# Fitting a minibinder to a Burkholderiales NUDIX protein

The binder covered a face of β-strands on a NUDIX domain-containing protein from Burkholderiales. Valine, isoleucine, leucine and phenylalanine side chains made the middle of this surface hydrophobic, while loops and strand edges gave it a more polar rim.

Target sequence: MTRMQSVVDVHVLFLNDQNECLFIQRANTGHRDGQYSLVAGHLEPGESIEACAIRESMEEAGVTIAPGTLDFALVMRRDSEQNRISFFLSCRSWEGVLTNMEPHKCSGFVWAKLDYPPAPTVDYVANALERIREGVQLADFKP

Starting binder, 68 residues: SNRNFDEETPEERRAWLDAFAEALADQGADVSELDDPNSPIGRFLRAQEEQGASAEDLDSFRDVIRRQ

Here is the predicted structure of the unmutated complex.
Amino acid sequence: MTRMQSVVDVHVLFLNDQNECLFIQRANTGHRDGQYSLVAGHLEPGESIEACAIRESMEEAGVTIAPGTLDFALVMRRDSEQNRISFFLSCRSWEGVLTNMEPHKCSGFVWAKLDYPPAPTVDYVANALERIREGVQLADFKP
Amino acid sequence: SNRNFDEETPEERRAWLDAFAEALADQGADVSELDDPNSPIGRFLRAQEEQGASAEDLDSFRDVIRRQ
């Protein structure tokens, strides 16, 4: 495969005491609207994976995550011809109340079990959750 | 189709690690994470080591990232 300029994004699985994951519903974004996804965003130049997760969590959900408390869950290569890499991190401890900070592009938050995500969940996100439940650490996804 | 790396050959694992490192390098990621065992990348590398990744594979990963 010829190497292409890569895209990296970071996703955060907020996990509560009942082992439910927080899903956010896309709205008015022009892309996958109405589908559930995770708190997520693109890595910015000069940013660490942890810093990206912390930033996106404050921007989208209004919570503070202490450094060193995020755990690795999965790395997924999506669209292998475009070399898109998606990191998935889990978070079991945060400060503040998870709050929809971007109501103009997110219609709401829901808690759901990893084995029963809300319908519809974005395809690669649903696949990633399945891989995480299976204990897989590296995955390819082709839609 | 989706792949499970639990049963990958050493060569396949190496290629995946290199692709991930190249993606981070291309994005100009902060590489200080490599030296922090509590960072997500540090935890990822430890997980790969526990799953049988060779020191050579892990060194390659670090080398690719540092070529920036």
């Amino acid at each position: 495969m010829t190497r292409m300029q890569s895209v990296v994004d970071v996703h955060v699985l907020f996990l509560n005491d009942q082992n439910e994951c927080l899903f956010i519903q896309r709205a008015n974004t022009g892309h996958r609207d109405g589908q559930y996804s995770l708190v997520a965003g693109h890595l910015e130049p000069g940013e660490s994976i942890e810093a990206c997760a912390i930033r996106e969590s404050m921007e989208e959900a209004g919570v503070t995550i202490a450094p060193g408390t995020l755990d690795f869950a999965l790395v997924m290569r999506r669209d292998s011809e475009q070399n898109r890499i998606s990191f998935f991190l889990s978070c079991r401890s945060w400060e503040g109340v998870l709050t929809n900070m971007e109501p103009h592009k997110c219609s709401g938050f829901v808690w759901a079990k990893l084995d029963y995500p809300p319908a519809p969940t974005v395809d690669y996100v649903a696949n990633a959750l399945e891989r995480i439940r299976e204990g897989v650490q590296l995955a390819d996804f082709k839609p | 189709s989706n792949r499970n790396f639990d049963e990958e050959t050493p060569e396949e694992r190496r290629a995946w690690l290199d692709a991930f490192a190249e993606a981070l390098a291309d994005q100009g990621a902060d590489v200080s994470e490599l030296d922090d065992p509590n960072s997500p990348i540090g935890r990822f590398l430890r997980a790969q080591e526990e799953q049988g990744a060779s020191a050579e594979d892990l060194d390659s990963f670090r080398d690719v990232i540092r070529r920036q």

Nothing was measured in a laboratory: all structures and effects on binding were predicted computationally. Each design was made from, and compared with, the best one so far, called the parent sequence.

## The rim of the interface

The first mutation was D26→E, in the binder's first helix. The aspartate formed a salt bridge with target R3 and hydrogen bonds with target Q5 and S6. The predicted outcome, with the parent sequence as the point of comparison, was a wash. Glutamate lost the salt bridge but added a hydrogen bond to the backbone of target S6, perhaps an even trade. D26 stayed.

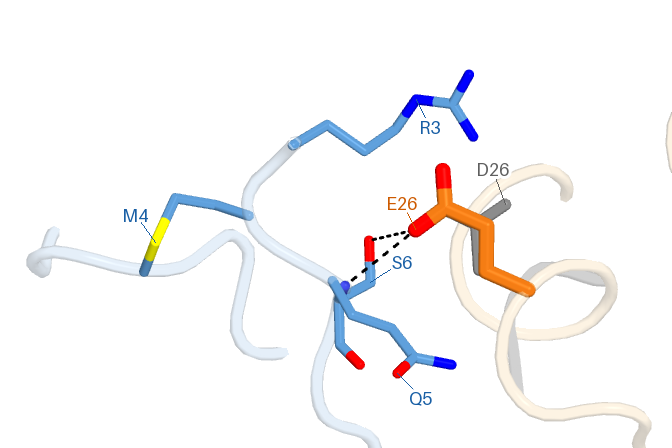
D26→E beside target R3, M4, Q5 and S6, with the old side chain gray, the new one orange and target residues blue. Throughout, dashed lines are the polar contacts of just the one model drawn; the discussion ignores those that don't recur across predictions.

Q51→R changed a glutamine in the third helix that only grazed target Q137. Binding was expected to increase relative to the parent sequence. Arginine lay against Q137, and its longer reach probably helped, although binder R43 lost a hydrogen bond to the backbone of target L70. The mutation was kept.

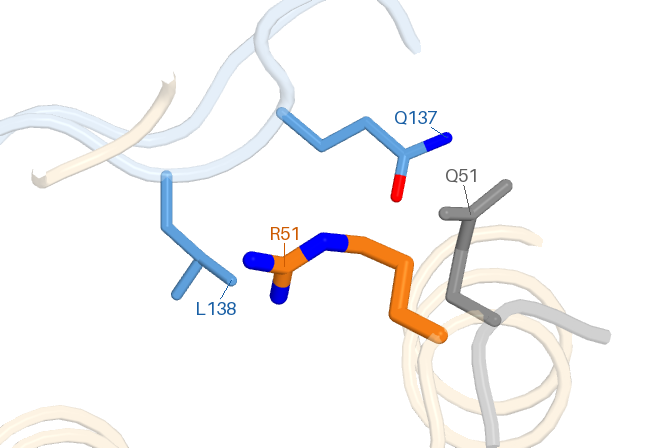
Q51→R beside target Q137 and L138.

A29→V altered the loop after the first helix, where alanine made glancing contact with target L43, G46 and E47. Under this mutation, predicted affinity went up. Valine settled against target L43, plausibly burying more nonpolar surface. The binder's N-terminal tail also gained contacts, N2 with target F141 and K142, and R3 with target D140. V29 was carried forward.

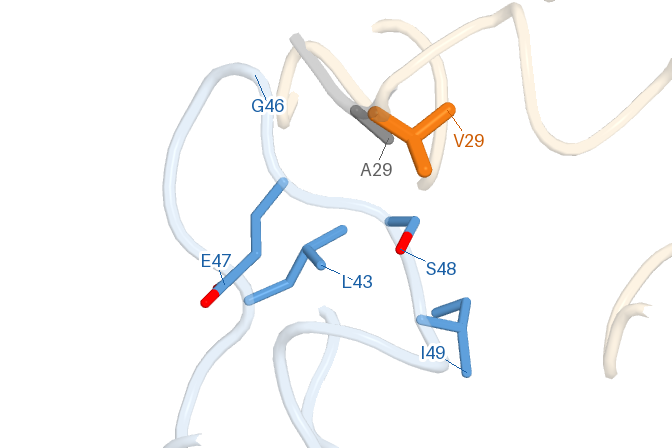
A29→V among target L43, G46, E47, S48 and I49.

## Around the binder's tail and first helix

R3→K/L24→M changed binder R3, whose backbone hydrogen-bonded to that of target D140, and binder L24, which rested on target V8. In the modelled complex, this design bound far less favorably than the parent sequence. Methionine reached target V8, I49 and F87, but lysine made no lasting contact, and binder Q48 lost a hydrogen bond to target Q137. Either mutation could have been responsible, and both were dropped.

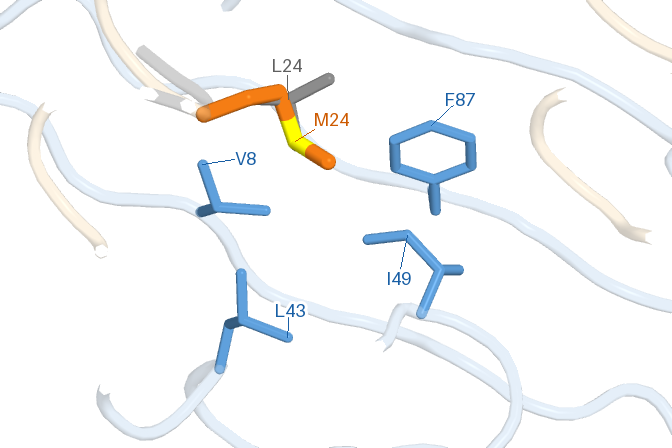
L24→M among target V8, L43, I49 and F87.

R3→S changed only the tail arginine that paired with target D140. It left the binder a much weaker one in the prediction. Serine made its own hydrogen bond to D140, but binder N4 lost contact with target R131 and V136, and binder F5 lost its backbone hydrogen bond to target L138. Arginine may have helped align the tail along this target strand, and it was retained.

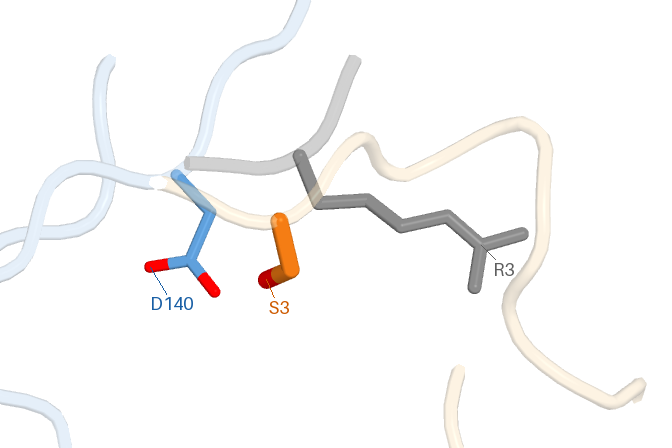
R3→S beside target D140.

In F20→V/G28→Q, the original phenylalanine touched target V75, I85 and F87, and the glycine shared a backbone hydrogen bond with target G46. With this pair, the binder was predicted to hold the target more firmly. Valine still met target I85 and F87, while glutamine kept the backbone bond and added contact with target P45. Binder W16, L24 and Q27 also gained contacts, with target A139, F87 and V7 respectively. The helix may have seated better, though neither mutation could be credited alone. Both were kept.

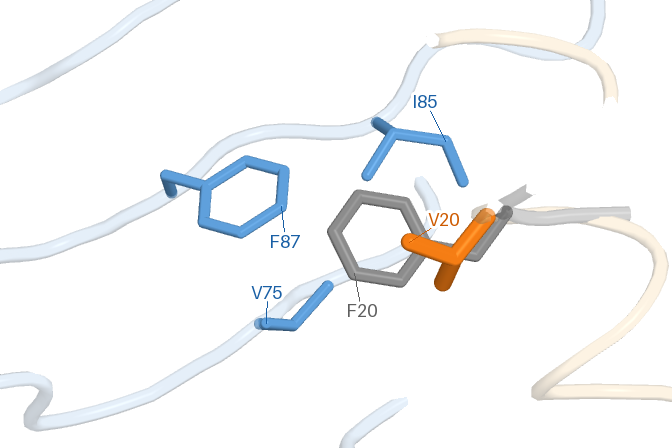
F20→V against target V75, I85 and F87.

Q28→H/R51→H replaced the binder residues lying against target P45 and Q137. Set against the parent sequence, the computed result was a draw. H28 preserved the contacts with target P45 and G46, and H51 hydrogen-bonded to target Q137. Histidine seemed an adequate substitute at these rim positions, but the pair was not adopted.

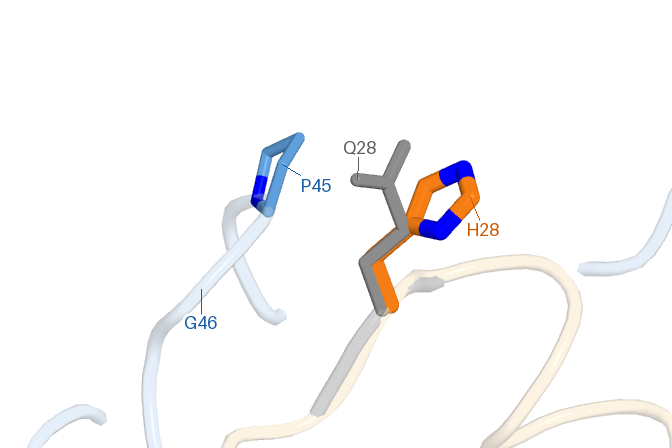
Q28→H beside target P45 and G46.

A19→S changed a first-helix alanine whose backbone hydrogen-bonded to target N83. Binding was expected to stay level with the parent sequence. Serine kept that bond and added one to target R77, while binder W16, R43 and R51 each lost a contact. A new hydrogen bond often does little more than replace one to water, which may have applied here. A19 remained.

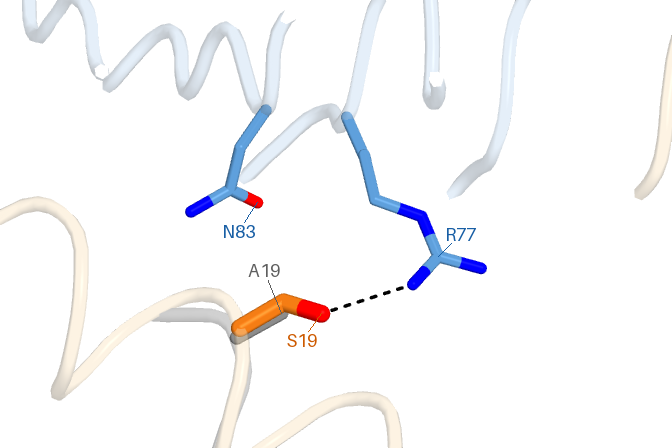
A19→S beside target R77 and N83.

A19→V/L24→V changed the same alanine by target N83, along with the leucine that touched target V8, I49 and F87. Predicted affinity went down sharply. V19 lost the backbone bond, V24 reached only target F87, and binder V20 came away from target I85 and F87. Valine is shorter than leucine and less suited to helices than either original residue, so the helix may have been unseated. The two effects could not be separated, and the design was discarded.

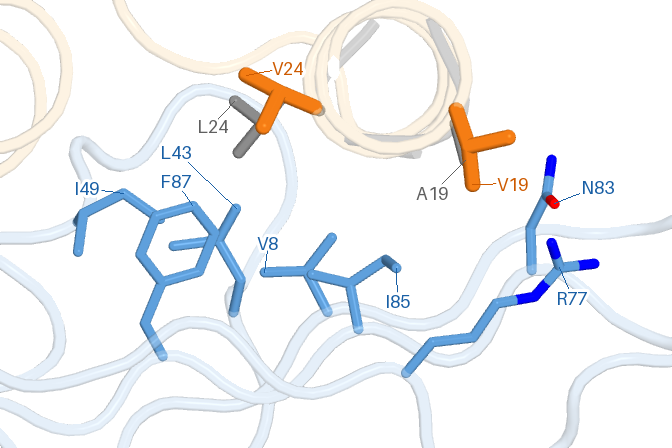
A19→V/L24→V with target V8, I49, R77, N83, I85 and F87.

F5→L altered a tail residue that lay along target L138, A139 and D140, its backbone bonded to L138. In the computed complex, the design bound as favorably as the parent sequence. Leucine reproduced all these contacts, suggesting that an aromatic ring was not required. F5 was left in place.

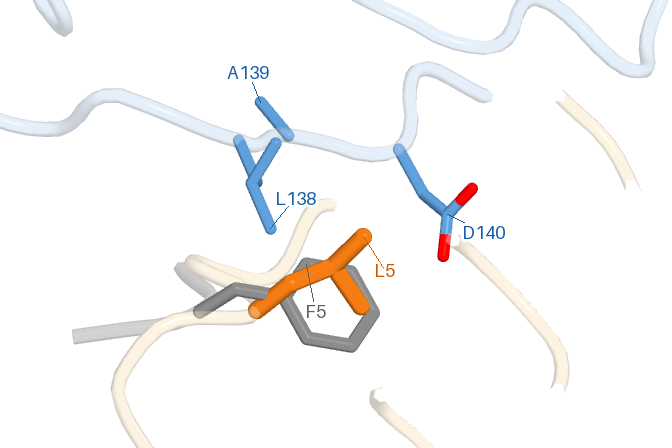
F5→L along target L138, A139 and D140.

S1→K/V20→F changed the binder's first residue, which brushed target D140 and K142, and the valine on target I85 and F87. The pair made for a weaker binder in the prediction. Lysine found no stable partner. Phenylalanine regained target V75, but binder W16, L24 and Q27 lost the contacts they had acquired with F20→V/G28→Q. This suggested that the ring hindered its neighbors, although a cost from lysine could not be excluded. Neither mutation was kept.

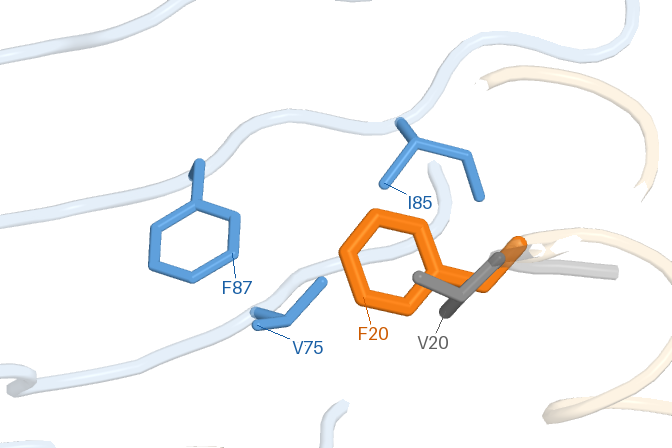
V20→F against target V75, I85 and F87.

## The end of the first helix and the adjoining loop

Q27→W replaced a glutamine that touched target V7 and V8 and hydrogen-bonded to the backbone of target S6. The modelled binder held the target about as firmly as before. Tryptophan kept target S6 and V8 and added P45 and G46, but binder Q28 and D30 lost packing against target P45 and E47 respectively. Gains and losses apparently cancelled, and Q27 stayed.

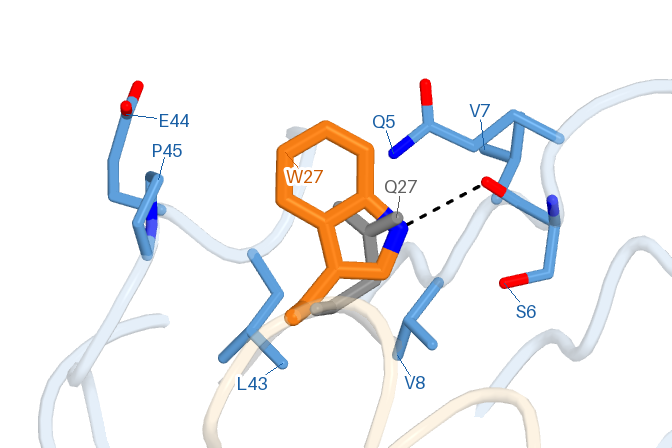
Q27→W among target S6, V7, V8, L43 and P45.

A23→W changed an alanine that sat against target I85. Compared with the parent sequence, the predicted outcome was a large loss. Tryptophan touched target S6, N83, R84 and I85, yet binder A19 lost its bond to target N83, and binder Q27 and Q28 lost target V7 and P45. The bulky ring probably wedged the helix out of position despite making more contacts itself. Alanine was retained.

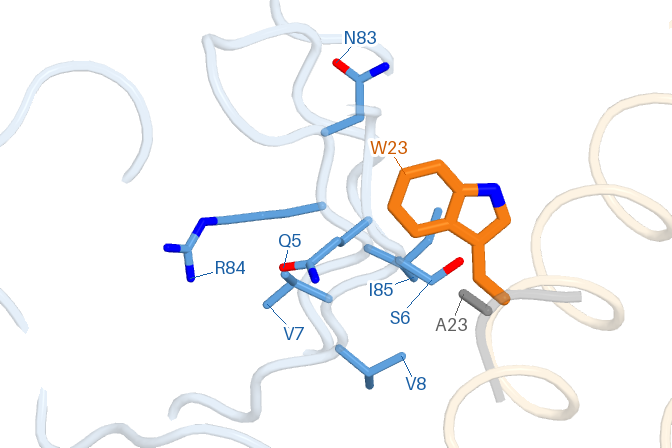
A23→W among target S6, V8, N83, R84 and I85.

Q27→K again replaced the glutamine beside target S6, V7 and V8. Binding was expected to match that of the parent sequence. Lysine lay against target S6 and V8 without the hydrogen bond to the S6 backbone, which binder D26 now supplied, possibly in compensation. The mutation was not carried forward.

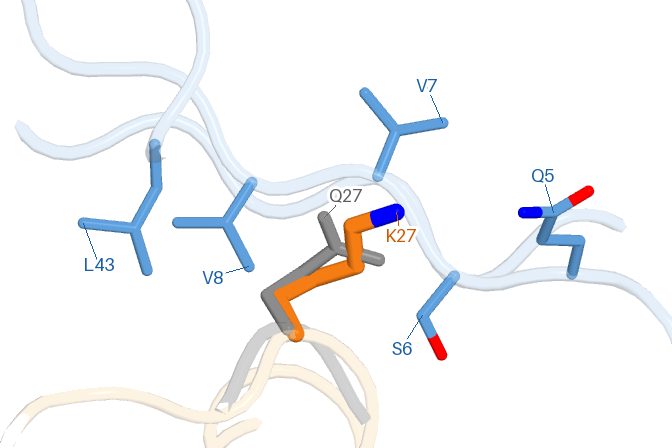
Q27→K beside target Q5, S6, V7, V8 and L43.

D26→L removed an aspartate that, in this parent sequence, touched and hydrogen-bonded to target S6. Computed affinity held steady. Leucine kept the contact without the bond, so the carboxylate seemed to contribute little at this edge. D26 again stayed.

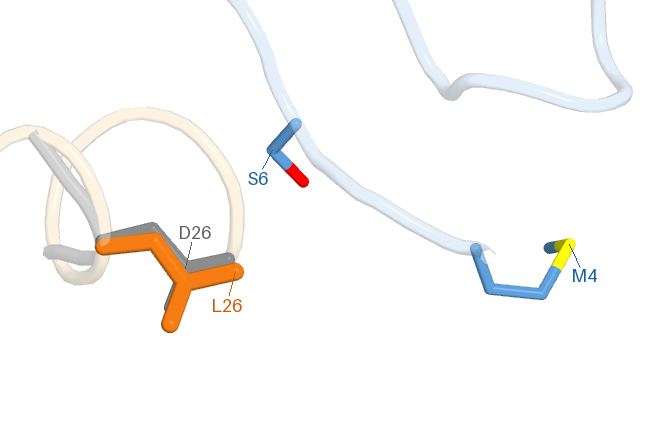
D26→L beside target M4 and S6.

D30→K reversed the charge of a loop residue that rested on target E47 and S48 and shared a backbone hydrogen bond with E47. The modelled design bound about as favorably as the parent sequence. Lysine made the same contacts and formed no salt bridge with target E47, suggesting that the backbone mattered more here than the charge. It was not adopted.

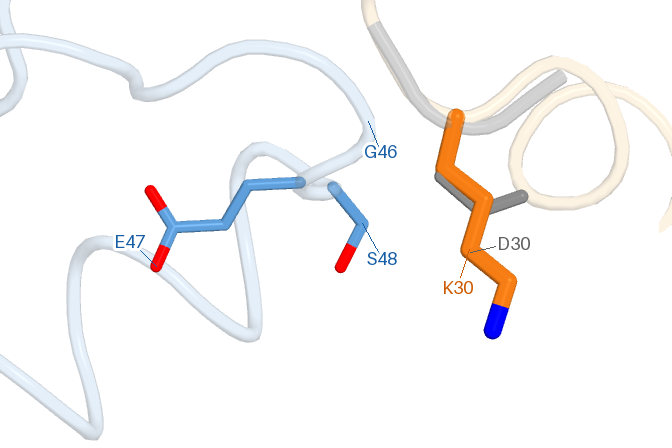
D30→K beside target G46, E47 and S48.

## The strand face and its borders

P40→L changed a third-helix proline in contact with target I49, E50 and L89. It left an equally good binder, by prediction. Leucine gave up target I49 and reached L70, D71 and F72, while binder V20, V29 and E33 lost contacts and E33 came close to the like-charged target E50. These costs may have offset the extra packing. P40 remained.

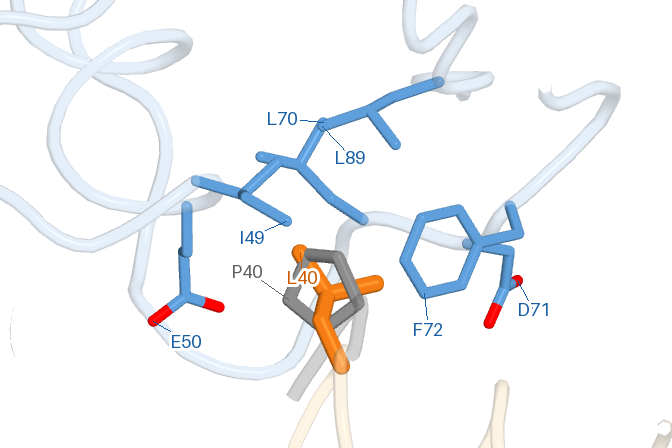
P40→L among target I49, E50, L70, D71, F72 and L89.

W16→L replaced a first-helix tryptophan spread across target M76, R77, L138, A139 and D140. With leucine, the binder was predicted to hold the target more firmly. L16 kept all of these but M76, and binder I41, R43 and A47 gained contacts with target F87, F72 and Q137 respectively. The smaller side chain may have let the third helix settle closer, outweighing packing lost by binder F5 and L24. The mutation was kept.

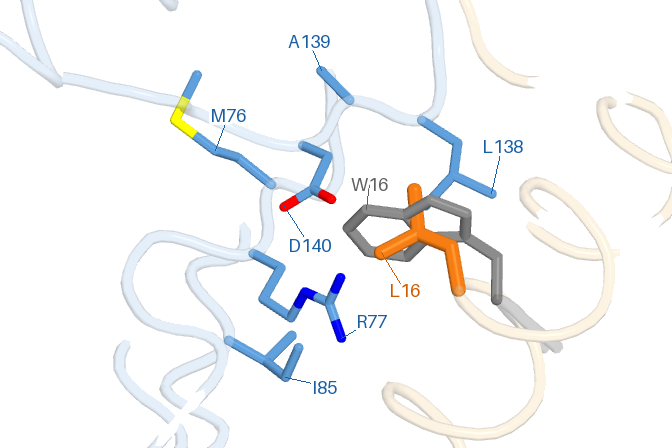
W16→L among target M76, R77, L138, A139 and D140.

Q27→S shortened the glutamine that lay along target S6, V7 and V8 and bonded to the S6 backbone. Against the parent sequence, the predicted outcome was neither a gain nor a loss. Serine touched only target V8, the contact shared by every residue tried here along this strand, so the others appeared dispensable. Q27 stayed.

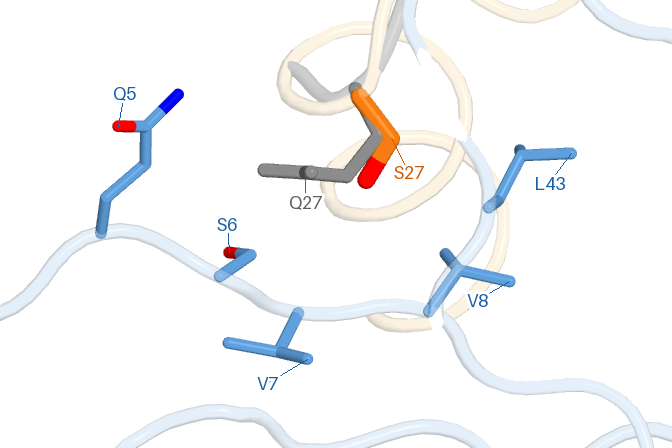
Q27→S beside target Q5, S6, V7, V8 and L43.

## The whole interface

The best design carried W16→L/F20→V/G28→Q/A29→V/Q51→R. It was predicted to bind far better than the starting binder, and its interface was modelled with confidence.

Final sequence: SNRNFDEETPEERRALLDAVAEALADQQVDVSELDDPNSPIGRFLRAQEERGASAEDLDSFRDVIRRQ

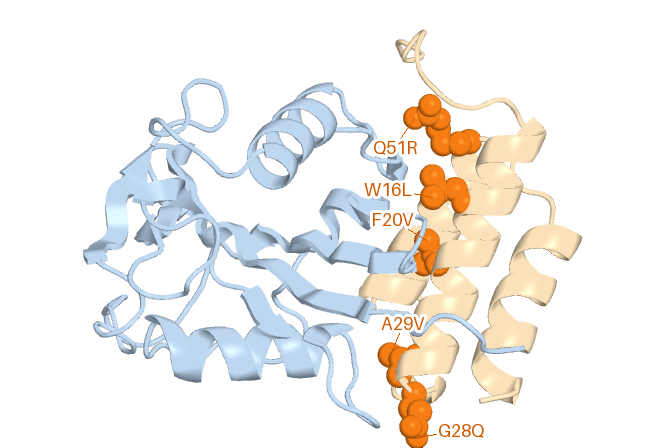
The final complex, with the target pale blue, the binder pale orange and side chains that differ from the start as orange spheres.

The predictions favored modestly sized hydrophobic side chains on the binder's first helix: leucine at 16 against target R77 and L138 to D140, valine at 20 on target V75 and I85, alanine at 23 on target I85, and leucine at 24 on target V8 and F87. The evidence for 20 and 24 came only from paired mutations. Binder P40, I41 and F44 completed the nonpolar patch and binder R43 formed a salt bridge with target D71, though of these only P40 was varied.

At the rim, the predictions favored valine at binder position 29 against target L43, and arginine at 51 reaching target Q137. Glutamine at 28, over target P45, arrived as part of a favorable pair. Binder positions 5, 26, 27, 30 and 40 accepted the alternatives tried without predicted benefit, and the loop's backbone bonds to target G46 and E47 survived changes of side chain.

The changes to avoid, by these predictions, were a bulky ring at binder position 23, valines at 19 and 24 together, and phenylalanine at 20 combined with lysine at 1. Both designs that replaced binder R3 also fared far worse, even though that residue was not among the final design's main contacts. Overall, the models favored side chains that fitted the strand face while letting their neighbors reach it too.